An antibody Fv against a bacterial N-succinyltransferase

An arginine stood out at this site, reaching from a loop beside a patch of strand valines. It belonged to 2,3,4,5-tetrahydropyridine-2,6-carboxylate N-succinyltransferase from Pseudomonadota, shown here as what may be a single domain. Every structure and binding outcome that follows came from computation, and none was measured.

The target: MIVEEGSVISMGVYLGQSTKIYDRETGEVHYGRVPAGSVVVSGNLPSKDGKYSLYCAVIVKKVDAKTRW

The starting Fv: VH: QVQLQESGPGLVKPSETLSLTCTVSGGSVSVNSWSWIRQPPGKGLEWIGYILNNGRIDYNPSLKSRVTISVDTAKNQFSLNLNSVTAADTAVYYCARLQVFYDSPDNYWVDMDVWGQGTPVTVSS VL: DIVMTQSPLSLPVTPGEPASMSCRSSQSLLNRIGLDLLDWYLQKPGQSPQLLIYLGDVRFSGVSDRFSGSGSGTNFTLKISRVEAEDVGVYYCMQSAQSSLTFGPGTKVDIK

Structure prediction before any mutation:
Amino acid sequence: MIVEEGSVISMGVYLGQSTKIYDRETGEVHYGRVPAGSVVVSGNLPSKDGKYSLYCAVIVKKVDAKTRW
Amino acid sequence: QVQLQESGPGLVKPSETLSLTCTVSGGSVSVNSWSWIRQPPGKGLEWIGYILNNGRIDYNPSLKSRVTISVDTAKNQFSLNLNSVTAADTAVYYCARLQVFYDSPDNYWVDMDVWGQGTPVTVSS
Amino acid sequence: DIVMTQSPLSLPVTPGEPASMSCRSSQSLLNRIGLDLLDWYLQKPGQSPQLLIYLGDVRFSGVSDRFSGSGSGTNFTLKISRVEAEDVGVYYCMQSAQSSLTFGPGTKVDIK
């Protein structure tokens, strides 16, 4: 698991090798890596069969170093 | 692709209960969070309430004594009941899917990324 | 409850020109990780509302880059860089900083 520079990981976020990391802006799912400047919070995605709601990490926005904080 | 369709009677008499359903297709009602919103004629949007997929329910304080939101997993629907209606409850009623985000285990926010078409309801004698 | 206000309530626009509208809240919408819990919705004539901007400045999927959100805390701005006829409708801001969600009164955008 790699968390790149300048990312903000909120309290209670799980980040393991199998954790889905959903980028809400692009609609893409990442594994194993949080891109630089990501603001990451907790959310849920449906399971593959749609029967359960599964935990995911969500990238809700990306910020550069000048606008962070 | 989740799609939402409101249904129910378009005319309700004063003092009676307004009952609406939202039918969910392209997804399961039990794995998402849902909201009801209304819009009186010529006016803005008013949030009614939501039910989260963890079972939490919150209502607009101005309506909460009269409103109930529920889920029917067998029919893949969620519902709105609004008791003791008056002419002030005349509006277009929308159902919507909530997305829910947590910045800690106890704090969250939401937005509404899928909306139904809306169903007009008139309260009149 | 957090009171949301918008100005102007009516915004006549000329196609091809920029347009700007504001939203204010009675309390700060910043959460503890620095996110503004402010969204913009567009309701085109005869249609349901649609999510346009979330977290103050992030465009929702499929939204034109002519739309941009800015501001923080209690004061927010939505801009259209070049107005098109399809942009006509009512723009609502909404806060989710409290569980009791509140919308602003809307800014009605019309072609003059």

Numbering runs sequentially along each chain, without an antibody scheme. Binder residues are marked heavy or light, and all others belong to the target.

At the start, that arginine, R24, formed a salt bridge with heavy D111 and lay against heavy F101 and light Y54. Heavy F101 also covered V41, V58 and V60, while heavy CDR-H1 reached Y52 and the light chain met S10, V39 and K61. Each variant was built on the running best and compared with it.

1. In the presence of heavy Y102A + light Y54L, predicted binding appeared diminished. Heavy Y102, in CDR-H3, had shared a backbone hydrogen bond with S42, but alanine only grazed that strand. Alanine has the same backbone groups, so the ring may have helped position them. At the light framework site, leucine still lay against R24 as tyrosine had. New light contacts arose with R24 and E25, but CDR-H3 lost touch with V60 and M11. The starting design remained the running best.

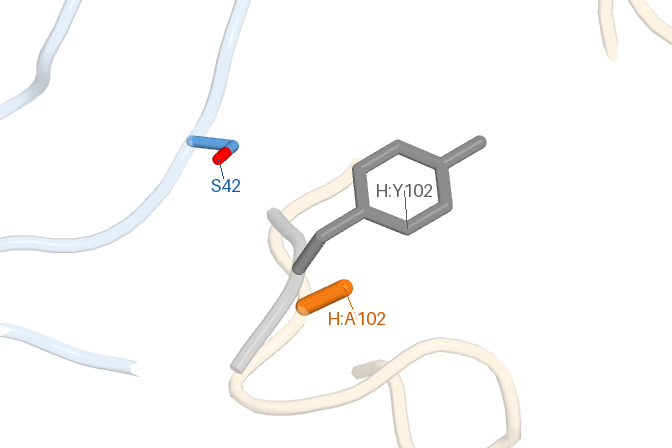
Heavy Y102A near target S42, with the old side chain in gray, the new one in orange and target residues in blue. In every panel, a dashed line is a polar contact in that particular model; the text follows the consensus of the predictions, so the two can differ.

2. Bearing heavy S104M + light I33D, the binder was predicted to bind more strongly. In CDR-L1, isoleucine had simply rested against S10, whereas aspartate kept that contact and added a hydrogen bond, as suits a carboxylate beside a hydroxyl. In CDR-H3, methionine only brushed M11, where serine had sat closely, and heavy P105 also left M11. Heavy D103 gained a backbone hydrogen bond to S10. Better polar pairing around S10 was a plausible explanation, though neither swap was tested alone. Both were carried forward.

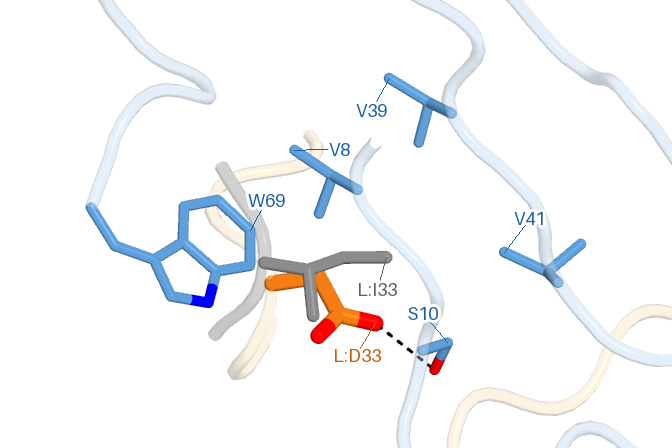
Light I33D with target V8, S10, V39 and V41.

3. For heavy F101D + light L55V, predicted binding went down sharply. The model could not place the binder with confidence, leaving only the old contacts to reason from. Heavy F101, in CDR-H3, had spanned R24, V41, V58 and V60, and light L55, in CDR-L2, had also leaned on V60. Aspartate might seem a natural partner for arginine, but here it probably put a charge among greasy side chains, while valine shortened the light chain's reach. Both swaps were dropped.

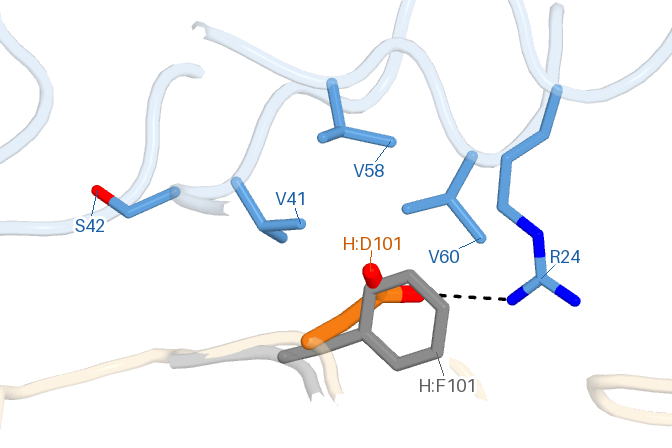
Heavy F101D with target R24, V41, V58 and V60.

4. Following heavy V31N + light L35W, the target was predicted to be bound far worse than by the running best. No reliable binding arrangement emerged. Heavy V31, in CDR-H1, had nestled among P46, K51, Y52 and S53, and light L35, in CDR-L1, had met V39 and K61. Either position may have needed a modest nonpolar side chain, with asparagine too polar and tryptophan too bulky. Neither swap was kept.

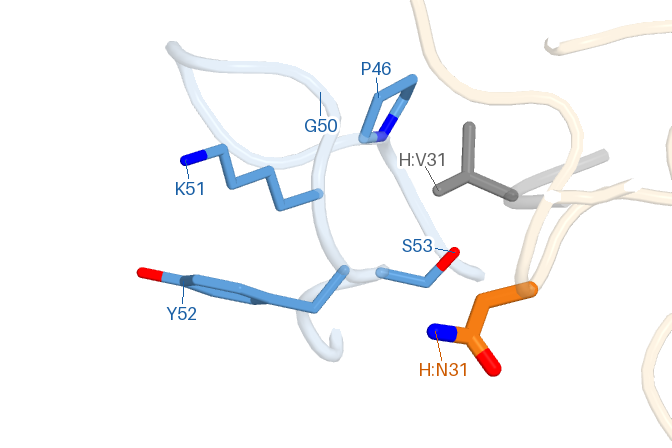
Heavy V31N with target P46, K51, Y52 and S53.

5. After heavy Y102S + light L35E, the binder showed a large loss in predicted affinity. Its placement was again uncertain. Serine removed the CDR-H3 ring that had rested on S42 beside the backbone hydrogen bond. Glutamate might have paired with K61, but it also brought charge to V39, which the leucine had covered. Either change could have been responsible, and the running best stood.

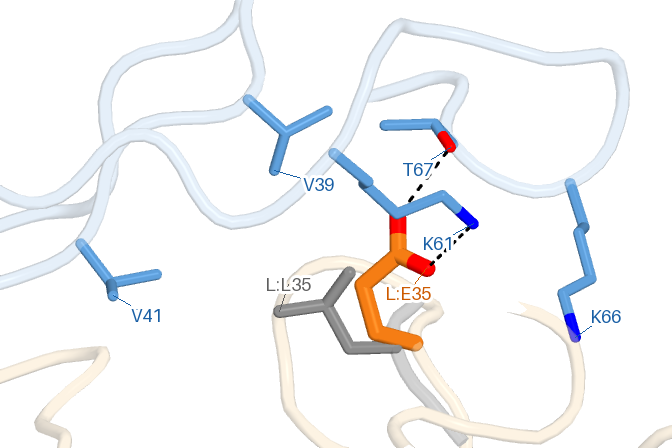
Light L35E with target V39, V41 and K61.

6. Under heavy F101W + light G34L, modelled binding was much worse. Tryptophan kept the phenylalanine's contacts with R24 and V58 but lost V41 and V60, suggesting that a larger ring fitted this hollow less well. In CDR-L1, glycine had skimmed K66 and T67, while leucine found no lasting partner and may have restricted the loop. Both were set aside.

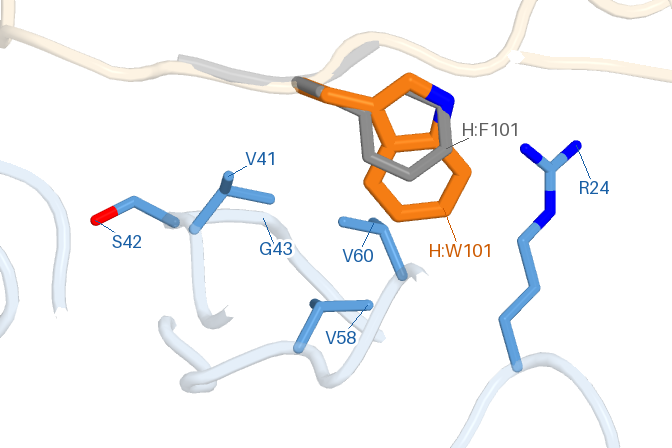
Heavy F101W with target R24, V41, V58 and V60.

7. In the presence of heavy S28F + heavy W109F, predicted binding appeared enhanced. The CDR-H1 serine had hardly reached G50, but phenylalanine lay against both G50 and K51. A glycine's exposed backbone and a lysine's aliphatic stem can offer a ring a good resting place. In CDR-H3, phenylalanine preserved the tryptophan's contact with V41. Heavy P105 settled onto M11 and G12 and light D33 reached V8, although heavy V31 left P46 and heavy D103 lost its bond to S10. The pair joined the running best.

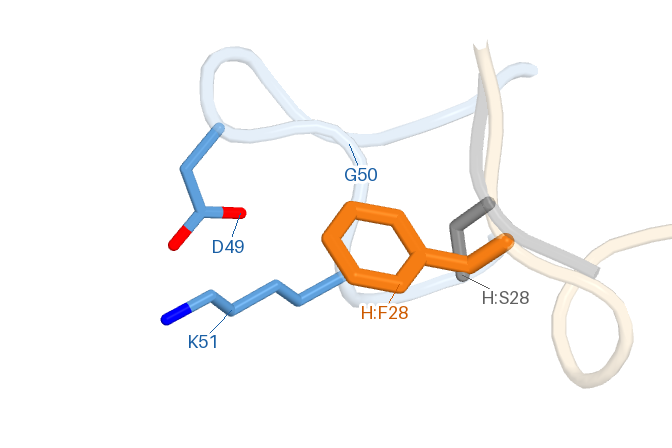
Heavy S28F with target D49, G50 and K51.

8. Bearing light L35K + light F60V, the binder was predicted to bind far less strongly. The model gave no trustworthy complex. Light L35 had by now been touching V39, V60 and K61, so lysine would have brought positive charge to nonpolar surface and to another lysine. Light F60, in CDR-L2, had only brushed R24, though it may have supported its own loop. Neither swap went forward.

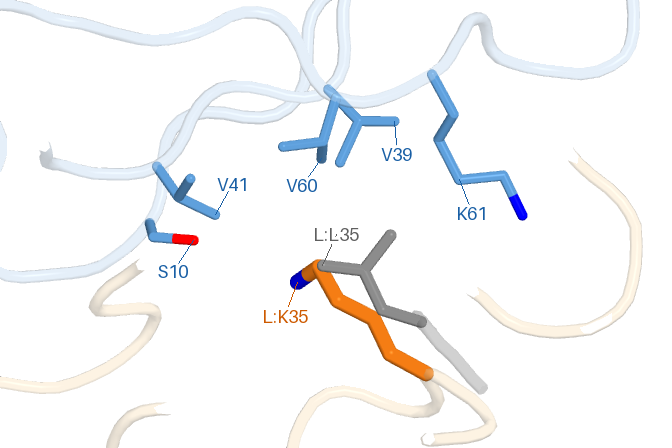
Light L35K with target V39, V60 and K61.

9. For heavy V100M + heavy D113T, predicted binding fell steeply. Both CDR-H3 positions were marginal before and after, the first near S42 and G43 and the second near R24, so their own contacts did not explain the result. The loop may have shifted, since heavy Y102, heavy P105 and heavy F109 lost their packing with S42, G12 and V41, respectively. Light D36 gained a salt bridge with K66 and light Y54 a hydrogen bond to the V60 backbone, but the running best was unchanged.

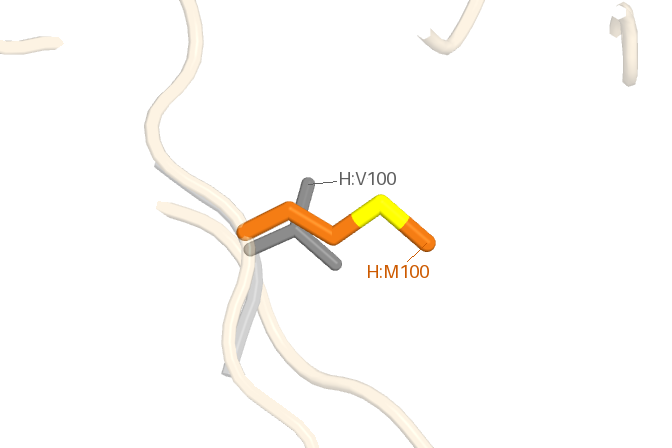
Heavy V100M, with no target residue near enough to be drawn.

10. Following heavy F28T + heavy D103S, the target was predicted to be bound worse than by the running best. Threonine traded the ring's contact with G50 and K51 for a hydrogen bond to the G50 backbone. In CDR-H3, aspartate had lain loosely near S10, M11 and V41, and serine made a backbone hydrogen bond to S10. Heavy P105 left G12. The new bonds apparently did not repay the lost packing, perhaps because water competes well for exposed polar groups. Both swaps were discarded.

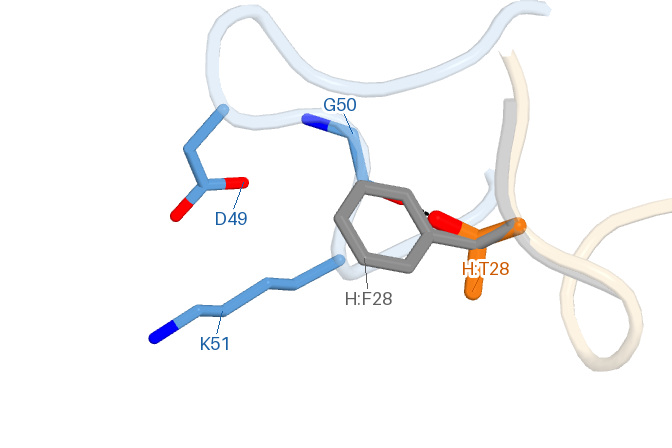
Heavy F28T with target D49, G50 and K51.

11. After heavy D103S + light G34K, the binder showed a loss in predicted affinity. This time the serine merely grazed S10. Lysine reached W69 from a CDR-L1 position that had lacked a stable partner, and the light-chain bonds to K66 and V60 seen in variant 9 returned. However, heavy P105 left G12, light D33 left V8 and light L35 left V60. A contact at the rim seemed to come at the expense of established ones, and neither swap was retained.

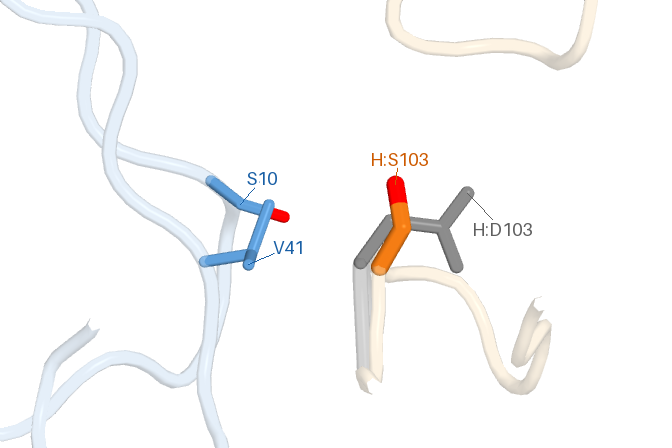
Heavy D103S with target S10 and V41.

12. Under heavy F109L + light Y54I, computed binding was far worse. Leucine only skimmed V41 and V60, whereas both aromatic residues at this CDR-H3 position had sat firmly on V41. Isoleucine kept the tyrosine's contact with R24. As in variant 1, light S61 gained a backbone hydrogen bond with R24 while heavy F101 lost V60, hinting that the light-chain ring helped set the angle of approach. CDR-H3 also lost packing with S42 and M11. The running best held.

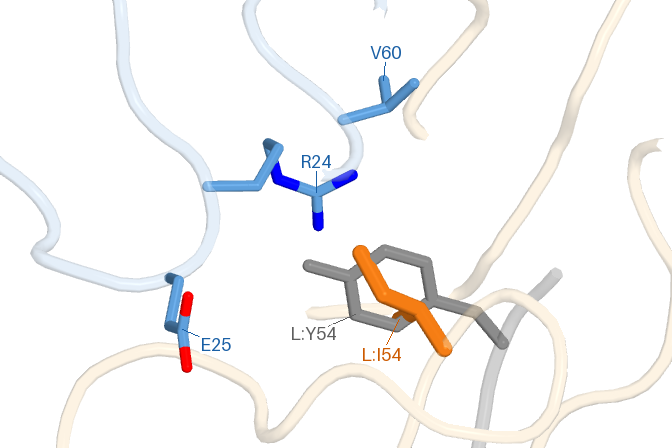
Light Y54I with target R24, E25 and V60.

13. In the presence of heavy I57T + heavy F101P, predicted binding appeared greatly diminished. The CDR-H2 position made no lasting target contact with either side chain. Proline kept V41 and gained a backbone hydrogen bond with G43, but gave up R24, V58 and V60. Heavy F109 reached V60 and heavy F28 reached D49, while heavy P105 left M11 and G12 and heavy V31 left K51. Proline was probably too compact to fill the phenylalanine's place. The pair was dropped.

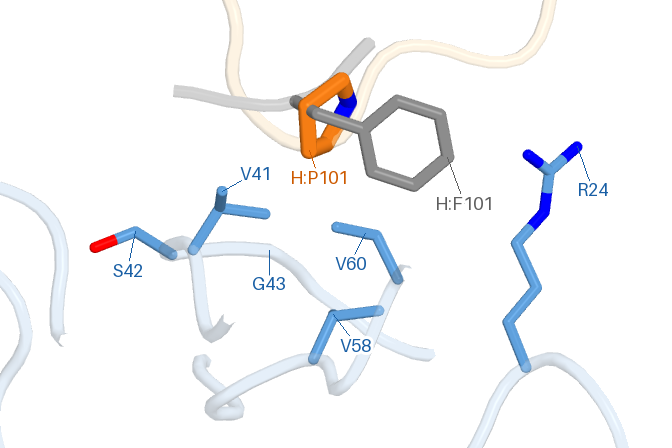
Heavy F101P with target R24, V41, G43, V58 and V60.

14. Bearing heavy V31Q + heavy P105L, the binder was predicted to bind much less strongly. Valine had rested on K51 and Y52, whereas glutamine lay against P46 and G50 and hydrogen-bonded to the Y52 backbone. Its neighbor heavy F28 exchanged K51 for D49. In CDR-H3, leucine kept the proline's contact with M11 but not G12. Heavy M104 engaged both residues, yet heavy Y102 lost its packing on S42. A longer polar side chain and the loss of proline's rigidity may each have unsettled a loop. Neither swap survived.

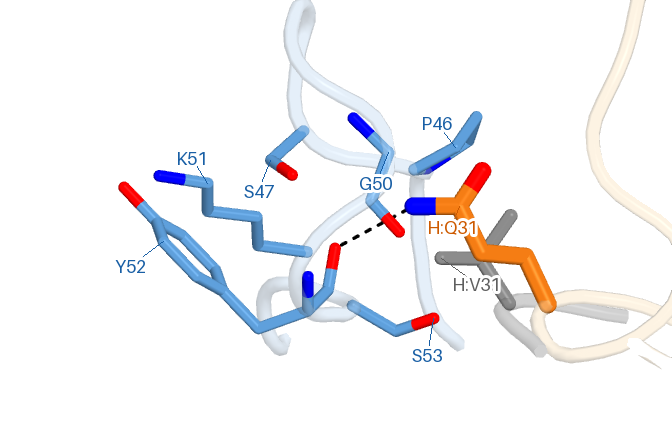
Heavy V31Q with target P46, G50, K51 and Y52.

15. For heavy F28Y + heavy N32E, predicted binding went up. Tyrosine preserved the ring's contact with G50 and K51. Also in CDR-H1, glutamate lightly touched P46, where asparagine had had no steady partner, and heavy V31 regained P46. The loop may have seated better, but these small shifts did not clearly explain the gain or show which swap mattered. Both entered the running best.

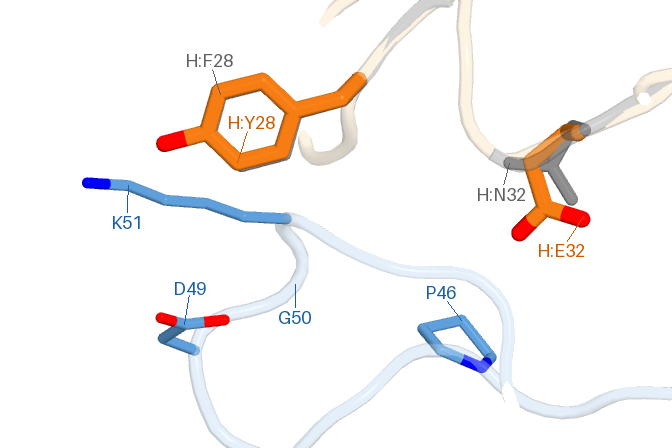
Heavy F28Y + heavy N32E with target P46, D49, G50 and K51.

16. Following heavy D111G + light Y54H, the target was predicted to be bound far worse than by the running best. The binder could not be positioned with confidence. Glycine removed the CDR-H3 carboxylate that had paired with R24, and histidine put a smaller, more polar ring where tyrosine had flanked the same arginine. Weakening both partners of R24 was a likely cause, though their shares could not be separated. Both swaps were left behind.

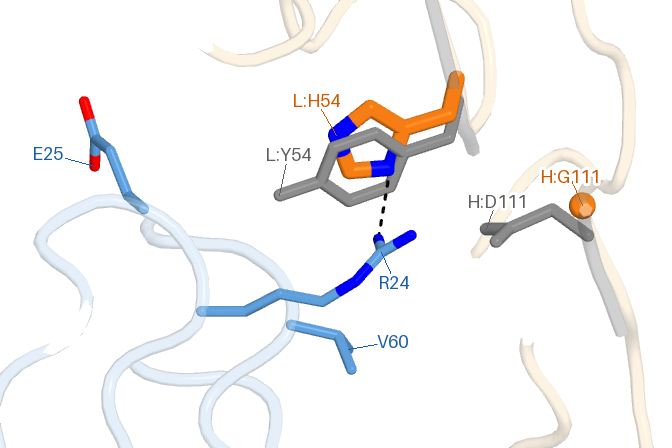
Light Y54H + heavy D111G with target R24, E25 and V60.

The best design overall was variant 15, carrying heavy S28Y + heavy N32E + heavy S104M + heavy W109F + light I33D relative to the start. It was predicted to bind far better than the starting Fv, with a confidently modelled interface.

Its sequence: VH: QVQLQESGPGLVKPSETLSLTCTVSGGYVSVESWSWIRQPPGKGLEWIGYILNNGRIDYNPSLKSRVTISVDTAKNQFSLNLNSVTAADTAVYYCARLQVFYDMPDNYFVDMDVWGQGTPVTVSS VL: DIVMTQSPLSLPVTPGEPASMSCRSSQSLLNRDGLDLLDWYLQKPGQSPQLLIYLGDVRFSGVSDRFSGSGSGTNFTLKISRVEAEDVGVYYCMQSAQSSLTFGPGTKVDIK

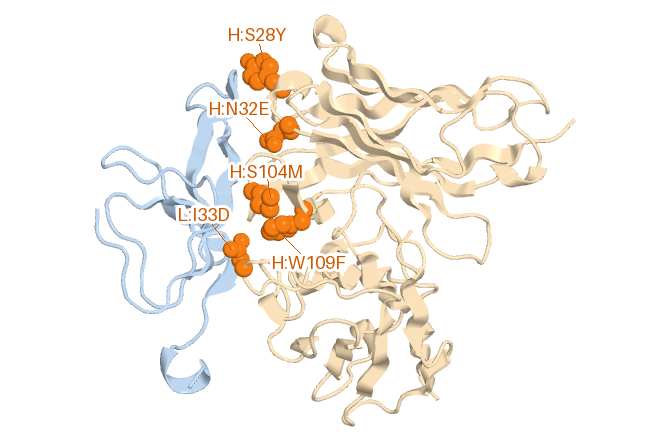
The final complex, with the target in pale blue, the binder in pale orange and side chains that differ from the start as orange spheres.

What, then, did this target want? Swaps always came in pairs, so preferences at single positions remain inferences. At the center, the predictions favored phenylalanine at heavy 101 across R24 and the strand valines, with an aspartate at heavy 111 and a tyrosine at light 54 attending the arginine. They favored aromatic rings at heavy 109 over V41 and heavy 102 beside S42, and modest nonpolar side chains at heavy 31 and light 35.

Toward the edges, the predictions favored a ring at heavy 28 over G50 and K51, an aspartate at light 33 beside S10, and a proline at heavy 105 over M11 and G12. The hydrogen bond from heavy N53 to S53 and the salt bridge from light D57 to K61 were present in both the starting and final designs, but were never tested.

The predictions argued against placing charge on the valine patch, enlarging or shrinking the central phenylalanine, stripping R24 of its partners, and trading established packing for a hydrogen bond or a contact at the rim.